# Changing a nanobody against an acetate–CoA ligase family protein

The target is an acetate–CoA ligase family protein from a Micrarchaeota archaeon.

Target sequence: MLLGYEETKKLLHRHGIALAEGFYCKTVEEVLKKSKTLQGPWVLKVVGGGVLHKTEKKLIALDLYDFEHLYHAAQRLEKNVITCGLQGGECGFLLQKELKGVELIIGGKEDAVFGKTILFGSGGVMVELFKDFSTRVCPINAGDAREMIGETKSSVFFSKEGFRSRKASKEKIVELLLKTSRLLKKETQVKELDFNPVIADGRNAWVVDAKITVD

Starting nanobody, numbered sequentially rather than by an antibody scheme: DVQLVESGGGLVQAGGSLRVSCAASGRSFRLNAMGWFRQAPGKEREFVAAIILWFGSTYYADSVKGRFTISRDSAKNTVYLQMNSLKPEDTAVYYCAAIRGGTNIKDFSEEYFAYWGQGTQVTVSS

This is the structural model for those sequences.
Amino acid sequence: MLLGYEETKKLLHRHGIALAEGFYCKTVEEVLKKSKTLQGPWVLKVVGGGVLHKTEKKLIALDLYDFEHLYHAAQRLEKNVITCGLQGGECGFLLQKELKGVELIIGGKEDAVFGKTILFGSGGVMVELFKDFSTRVCPINAGDAREMIGETKSSVFFSKEGFRSRKASKEKIVELLLKTSRLLKKETQVKELDFNPVIADGRNAWVVDAKITVD
Amino acid sequence: DVQLVESGGGLVQAGGSLRVSCAASGRSFRLNAMGWFRQAPGKEREFVAAIILWFGSTYYADSVKGRFTISRDSAKNTVYLQMNSLKPEDTAVYYCAAIRGGTNIKDFSEEYFAYWGQGTQVTVSS
């Protein structure tokens, strides 16, 4: 039902959706090796093996500024796979460059009444706690995407000056919404899609974490 | 642009069960949440339950937790309130209400709900 990392990467690539730079690694040794080719700071997370929302925080490490931080994080996550009751042989590590910017969310799902639908909102707890999101029926056009952005409080980050030194490119988010809408319409097997977070700065937008459920 | 129509109210004996429904029409795909309020005679309208339509998260007033369940039937664009173990103090007009997309809320105060149904009477006899 849930796509694996490599299948997700291929699907997003086919639709021109920018995924945060990273490597899938089976072992701690591989994590350390790949980190030499990926500029830090890093994020390290466990993927596969039945990782659940309730255990996700125990299976991610942020703010890894040097190899010592990375090594200790990898060891901690390896231990936590066991204490969370996961199958170690079915898990791996995702090593990613830690990106800075405005955190956003894009969602997609099949609705029995409306068909393919798309959501845009503030990332993290903002979207659920403050209900700060907008939705549309796919396919959307650029006007729809701009309306979706403008309907959220995150719109403050898309102004010329941004907000509190944080700025995001409206054009890159519009582009991402359009590509996501087309993915949802073209890939009829996709039932649910969750890009959380999407990280955007003044020049770029990246999907950092993607969960895609298919029939 | 959004219309909410309640149904399913009526008379029920204490300890009994009743399900009320709310059908949304119009631009309902732009709603962030739907929920229920109730107003007993001579009292202020109070929050009962809400569901966040995209995420499925549910919220309840303390007075109904464990007895009432809010749910959504996405096939019919309808939200339900299943009311079990009903008490005479549950007697009220029950209103369906909805939060417009882009509304930033801290709680489920009435002020955040942009759309309201006409209400359906629920009477619980002792």

All structures and binding effects here come from computation, not measurement.

## Step 1: W54→D + G101→W

Problem: Binder W54, in CDR2, lies against target G107, G108, K109, T117, I118, L119, F133 and T135. G101, in CDR3, grazes target F133. Does this variant outperform the starting nanobody at binding?

Solution: No, it is predicted to underperform, and it cannot be placed reliably. Replacing a broad ring with a small charged group is a likely cause, though the added CDR3 bulk may contribute.

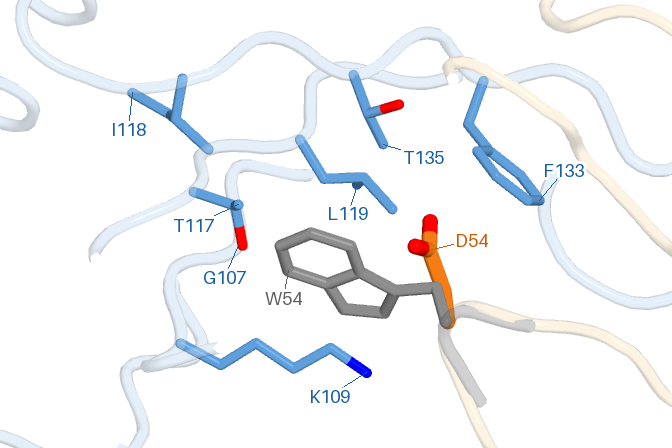
W54→D overlaid on the earlier pose near target K109, L119 and F133, with the old side chain gray, the new one orange and target residues blue. Throughout, dashed lines are the polar contacts of just the one model drawn; only those that persist from model to model count as bonds in the text.

## Step 2: F29→Y

Problem: Binder F29, in CDR1, rests against target F114, R136 and V137, with a backbone hydrogen bond to target T135. Does tyrosine make it bind better?

Solution: Yes, predicted binding goes up, and this variant becomes the parent sequence. Y29 keeps the same contacts, so they do not explain the benefit of its hydroxyl.

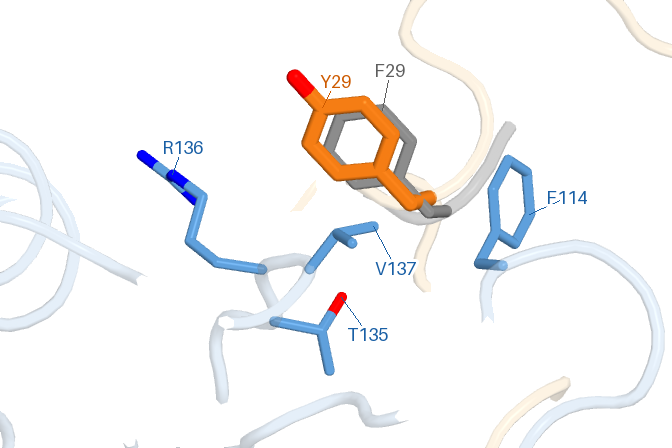
F29→Y beside target F114, T135, R136 and V137.

## Step 3: N32→M + W54→K + F55→H

Problem: Binder N32 hydrogen-bonds to the backbone of target K131 and F133. Binder W54 covers the target's strands, and neighboring F55 touches target V127 and F133. How do these changes affect binding?

Solution: Very negatively, the prediction suggests. No dependable pose emerges, plausibly because polar replacements suit this hydrophobic patch poorly and methionine cannot reproduce asparagine's hydrogen bonds.

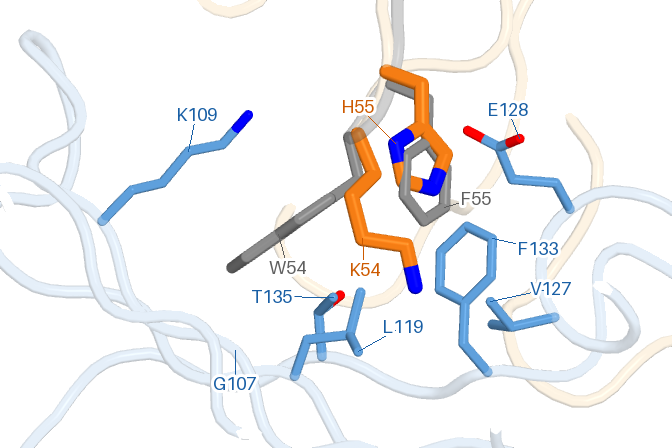
W54→K + F55→H overlaid on the earlier pose near target L119, V127 and F133.

## Step 4: T103→V + N104→L

Problem: In CDR3, T103 brushes target F130 and K131, while N104 hydrogen-bonds to target D132 and touches target K153. Does the variant outperform the parent sequence?

Solution: Yes, it is predicted to, and both changes are kept. V103 remains peripheral, but L104 reaches target M126 and F130 as well as D132 and K153. Hydrophobic packing probably outweighs the lost hydrogen bond, although neither change is tested alone.

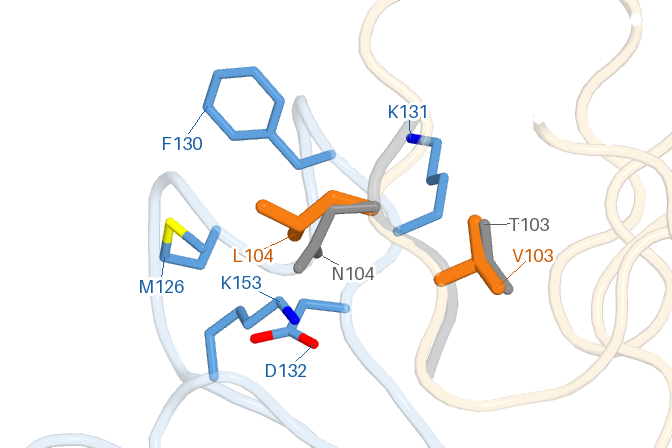
T103→V + N104→L with target M126, F130, D132 and K153.

## Step 5: S28→I + I105→V

Problem: Binder S28 skims target F114. Binder I105 leans on target K131 and shares a backbone hydrogen bond with target F130. Does this pair improve binding?

Solution: No, it is predicted to bind worse. I28 now packs against target F114 and V105 preserves the old contacts, but binder Y59 loses its hydrogen bond to target K131. The shorter valine may support that lysine less well.

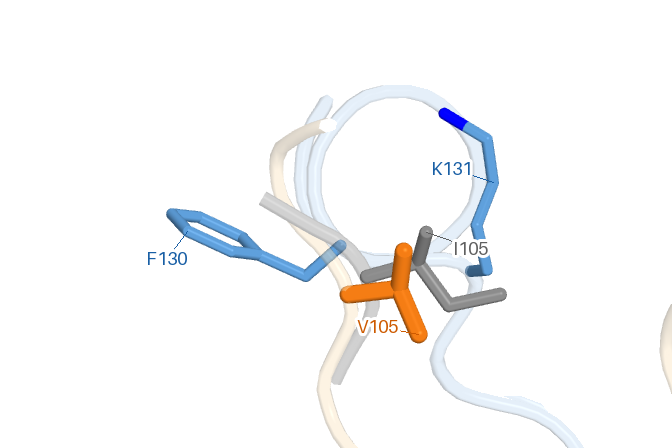
Binder I105→V next to target F130 and K131.

## Step 6: W54→Y + G102→K + L104→I

Problem: Binder W54 spans the target's strands, G102 lightly touches target F133, E151 and K153, and L104 meets target M126, F130, D132 and K153. What is the impact on binding?

Solution: The computed effect is strongly negative. Y54 gains a hydrogen bond to target G108's backbone but covers less surface, I104 retains only target F130, and K102 sits near target K153. Lost packing and repulsion between the lysines could both contribute.

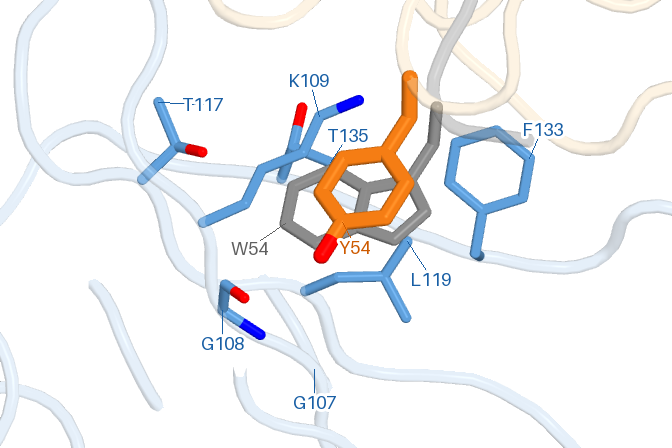
W54→Y among target G108, K109, L119 and T135.

## Step 7: Y29→F + K106→R

Problem: Binder Y29 contacts target F114, R136 and V137, while K106, in CDR3, rests on target F130. Does this variant outperform the parent sequence?

Solution: No, it is expected to underperform. F29 loses contact with target R136, and R106 finds no lasting partner. This step cannot separate their effects.

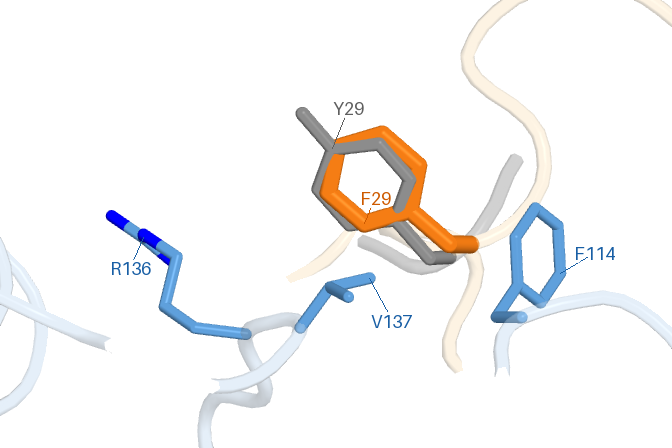
Y29→F beside target F114, R136 and V137.

## Step 8: Y29→F

Problem: The parent sequence still has Y29 against target F114, R136 and V137. Does phenylalanine alone improve binding?

Solution: No, modelled binding is worse. The contacts are unchanged and offer no explanation, but the preference for tyrosine agrees with step 2 and could account for step 7.

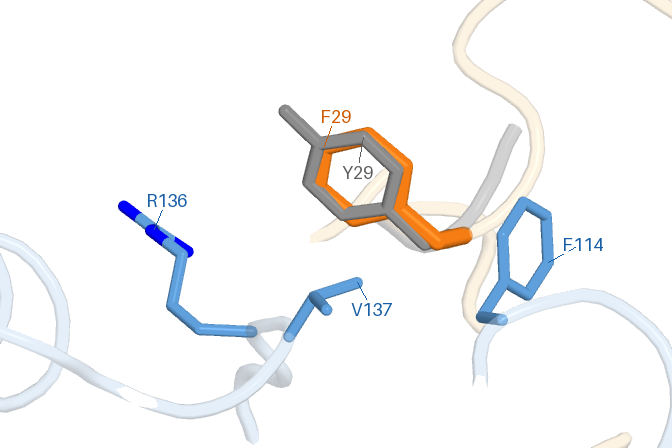
Y29→F alone, with target F114, R136 and V137.

## Step 9: Y29→H + R30→Y + Y59→L

Problem: Binder Y29 and R30 both touch target R136, and R30 forms a salt bridge with target E147. Binder Y59, in CDR2, hydrogen-bonds to target K131. How would you describe the effect on binding?

Solution: It is predicted to be severely negative, with no trustworthy pose. Tyrosine cannot form the salt bridge, nor leucine the hydrogen bond, so several supports may disappear together.

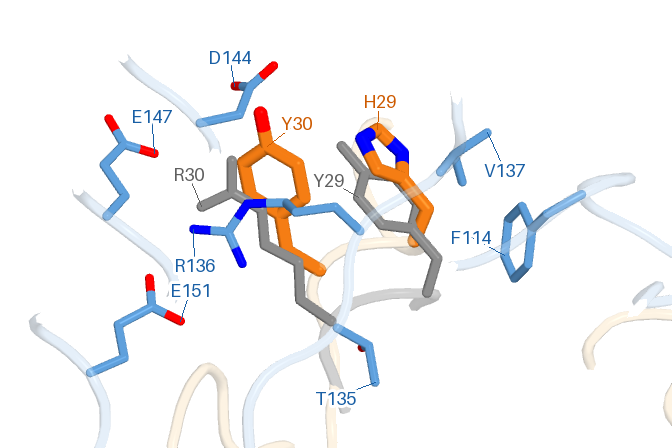
Y29→H + R30→Y with target F114, R136, E147 and E151.

## Step 10: G101→A

Problem: Binder G101 makes only glancing contact with target F133 and E151. Does the alanine variant outperform the parent sequence?

Solution: Yes, it is predicted to outperform, and A101 is carried forward. It settles against target S134 and E151, while binder G102 gains a backbone-to-backbone hydrogen bond with target E151. The methyl group probably fills a small gap and steadies CDR3.

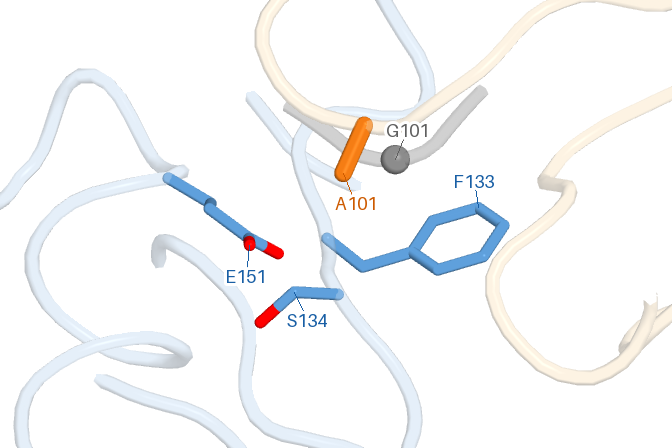
G101→A near target F133, S134 and E151.

## Step 11: Y29→T + R30→L + L53→F

Problem: Binder Y29 lies against target F114, R136 and V137, R30 pairs with target E147, and L53, in CDR2, grazes target K109. Do these changes improve binding?

Solution: No, predicted binding falls sharply, and the pose shifts. L30 takes over the patch that Y29 covered, T29 scarcely reaches target F114, and F53 has no stable contact. Leucine's packing apparently cannot repay the lost ring and salt bridge.

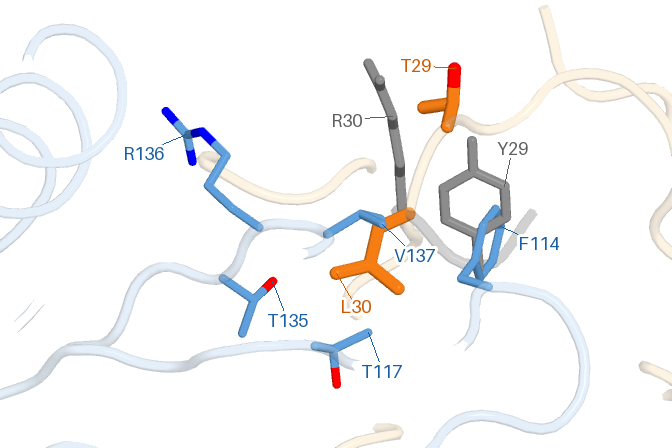
Y29→T + R30→L near target F114, R136 and V137, with the old binder overlaid on the new pose.

## Step 12: W54→F

Problem: Binder W54 stretches from target G107, G108 and K109 across T117, I118 and L119 to F133 and T135. What impact does phenylalanine have on binding?

Solution: A strongly negative one is predicted. F54 keeps the backbone hydrogen bond to target K109 but loses target T117, I118, F133 and T135. The target's glycines likely leave room that tryptophan's double ring fills better than a single ring.

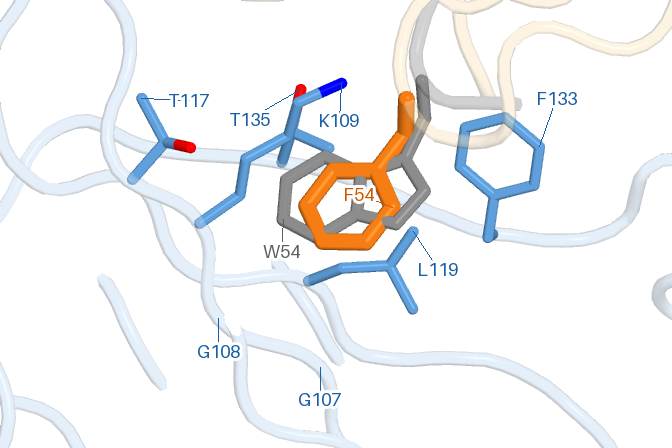
W54→F with target G107, G108, L119 and F133.

## Step 13: F55→S

Problem: Binder F55 nestles against target L119, V127 and F133. Does the serine variant outperform the parent sequence?

Solution: No, it is predicted to underperform by a wide margin, and its placement is uncertain. Small, polar serine presumably leaves this hydrophobic cluster uncovered.

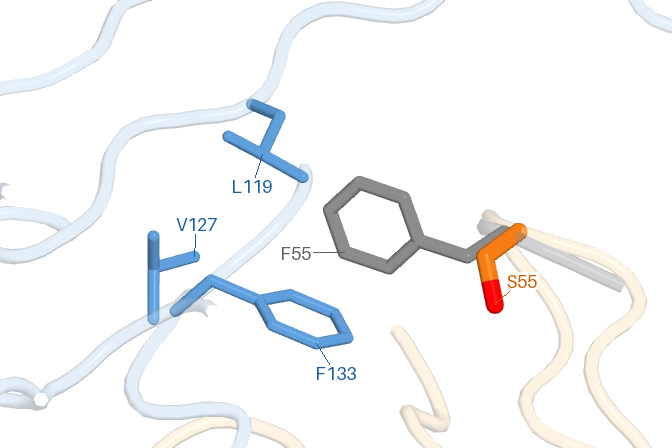
F55→S overlaid on the earlier pose beside target L119, V127 and F133.

## Step 14: G56→E + K106→R + Y112→D

Problem: Binder G56 in CDR2 and Y112 in CDR3 make no consistent target contact, while K106 touches target F130. Does this combination bind better?

Solution: Yes, computed binding improves, and all three changes join the parent sequence. R106 still touches target F130, while E56 and D112 find no steady partners. The contacts do not explain the gain, and no single change can be credited.

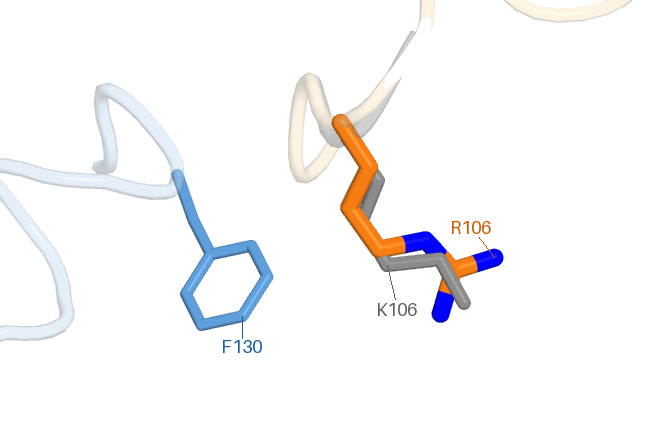
K106→R beside target F130.

## Step 15: F55→W + S57→V + I105→V

Problem: Binder F55 covers target L119, V127 and F133, S57 in CDR2 has no regular partner, and binder I105 meets target F130 and K131. How is binding affected?

Solution: The expected effect is strongly negative, and no reliable pose is found. Tryptophan may be too large here, although I105→V also appears in the unfavorable step 5.

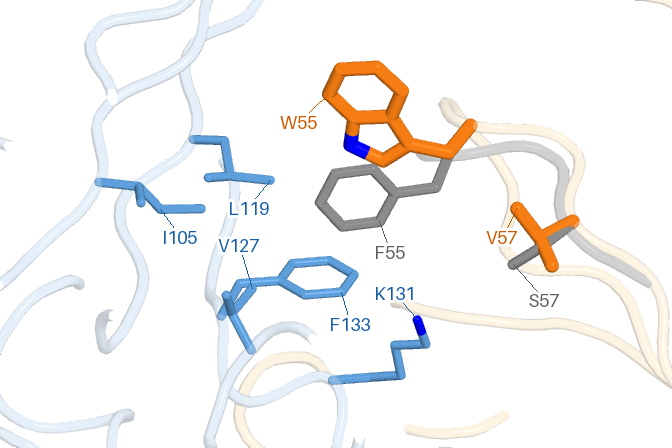
F55→W + S57→V overlaid on the earlier pose near target L119, V127 and F133.

## Step 16: L31→V + N32→L + L104→F

Problem: In CDR1, L31 brushes target T135 and N32 hydrogen-bonds to target F133's backbone. Binder L104 contacts target M126, F130, D132 and K153. Does the variant outperform the parent sequence?

Solution: No, its predicted binding is far worse. V31 loses touch with the target, L32 meets target F133 without the hydrogen bond, and F104 retains only target K153. The missing bond and a poorly fitting ring may both matter.

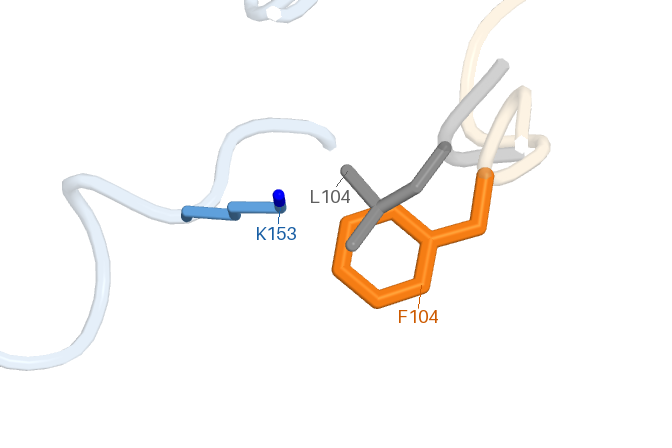
L104→F beside target K153, with the old binder overlaid on the new pose.

## What this target wants from a binder

The best design carries F29→Y + G56→E + G101→A + T103→V + N104→L + K106→R + Y112→D. Its interface is confidently modelled, and it is predicted to bind far better than the start.

Final sequence: DVQLVESGGGLVQAGGSLRVSCAASGRSYRLNAMGWFRQAPGKEREFVAAIILWFESTYYADSVKGRFTISRDSAKNTVYLQMNSLKPEDTAVYYCAAIRAGVLIRDFSEEDFAYWGQGTQVTVSS

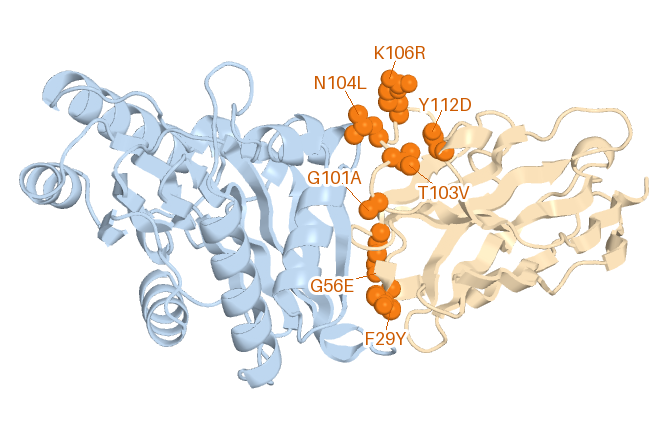
The final complex, with the target pale blue, the binder pale orange and side chains that differ from the start as orange spheres.

The predictions favor three aromatic anchors on the binder, each supported by a single change: W54 across the target's strands, F55 on target L119, V127 and F133, and tyrosine over phenylalanine at 29, beside target F114.

In CDR3, they favor alanine over glycine at 101 and, on evidence from combined changes, leucine at 104 to reach target M126 and F130. They also favor keeping binder N32, which hydrogen-bonds to the target's backbone, along with binder R30 and I105, though none is changed alone.

The clearest things to avoid, by these predictions, are smaller side chains at binder 54 or 55. More tentatively, avoid charge at 54, extra bulk at 55 or 104, and lysine at 102 beside target K153.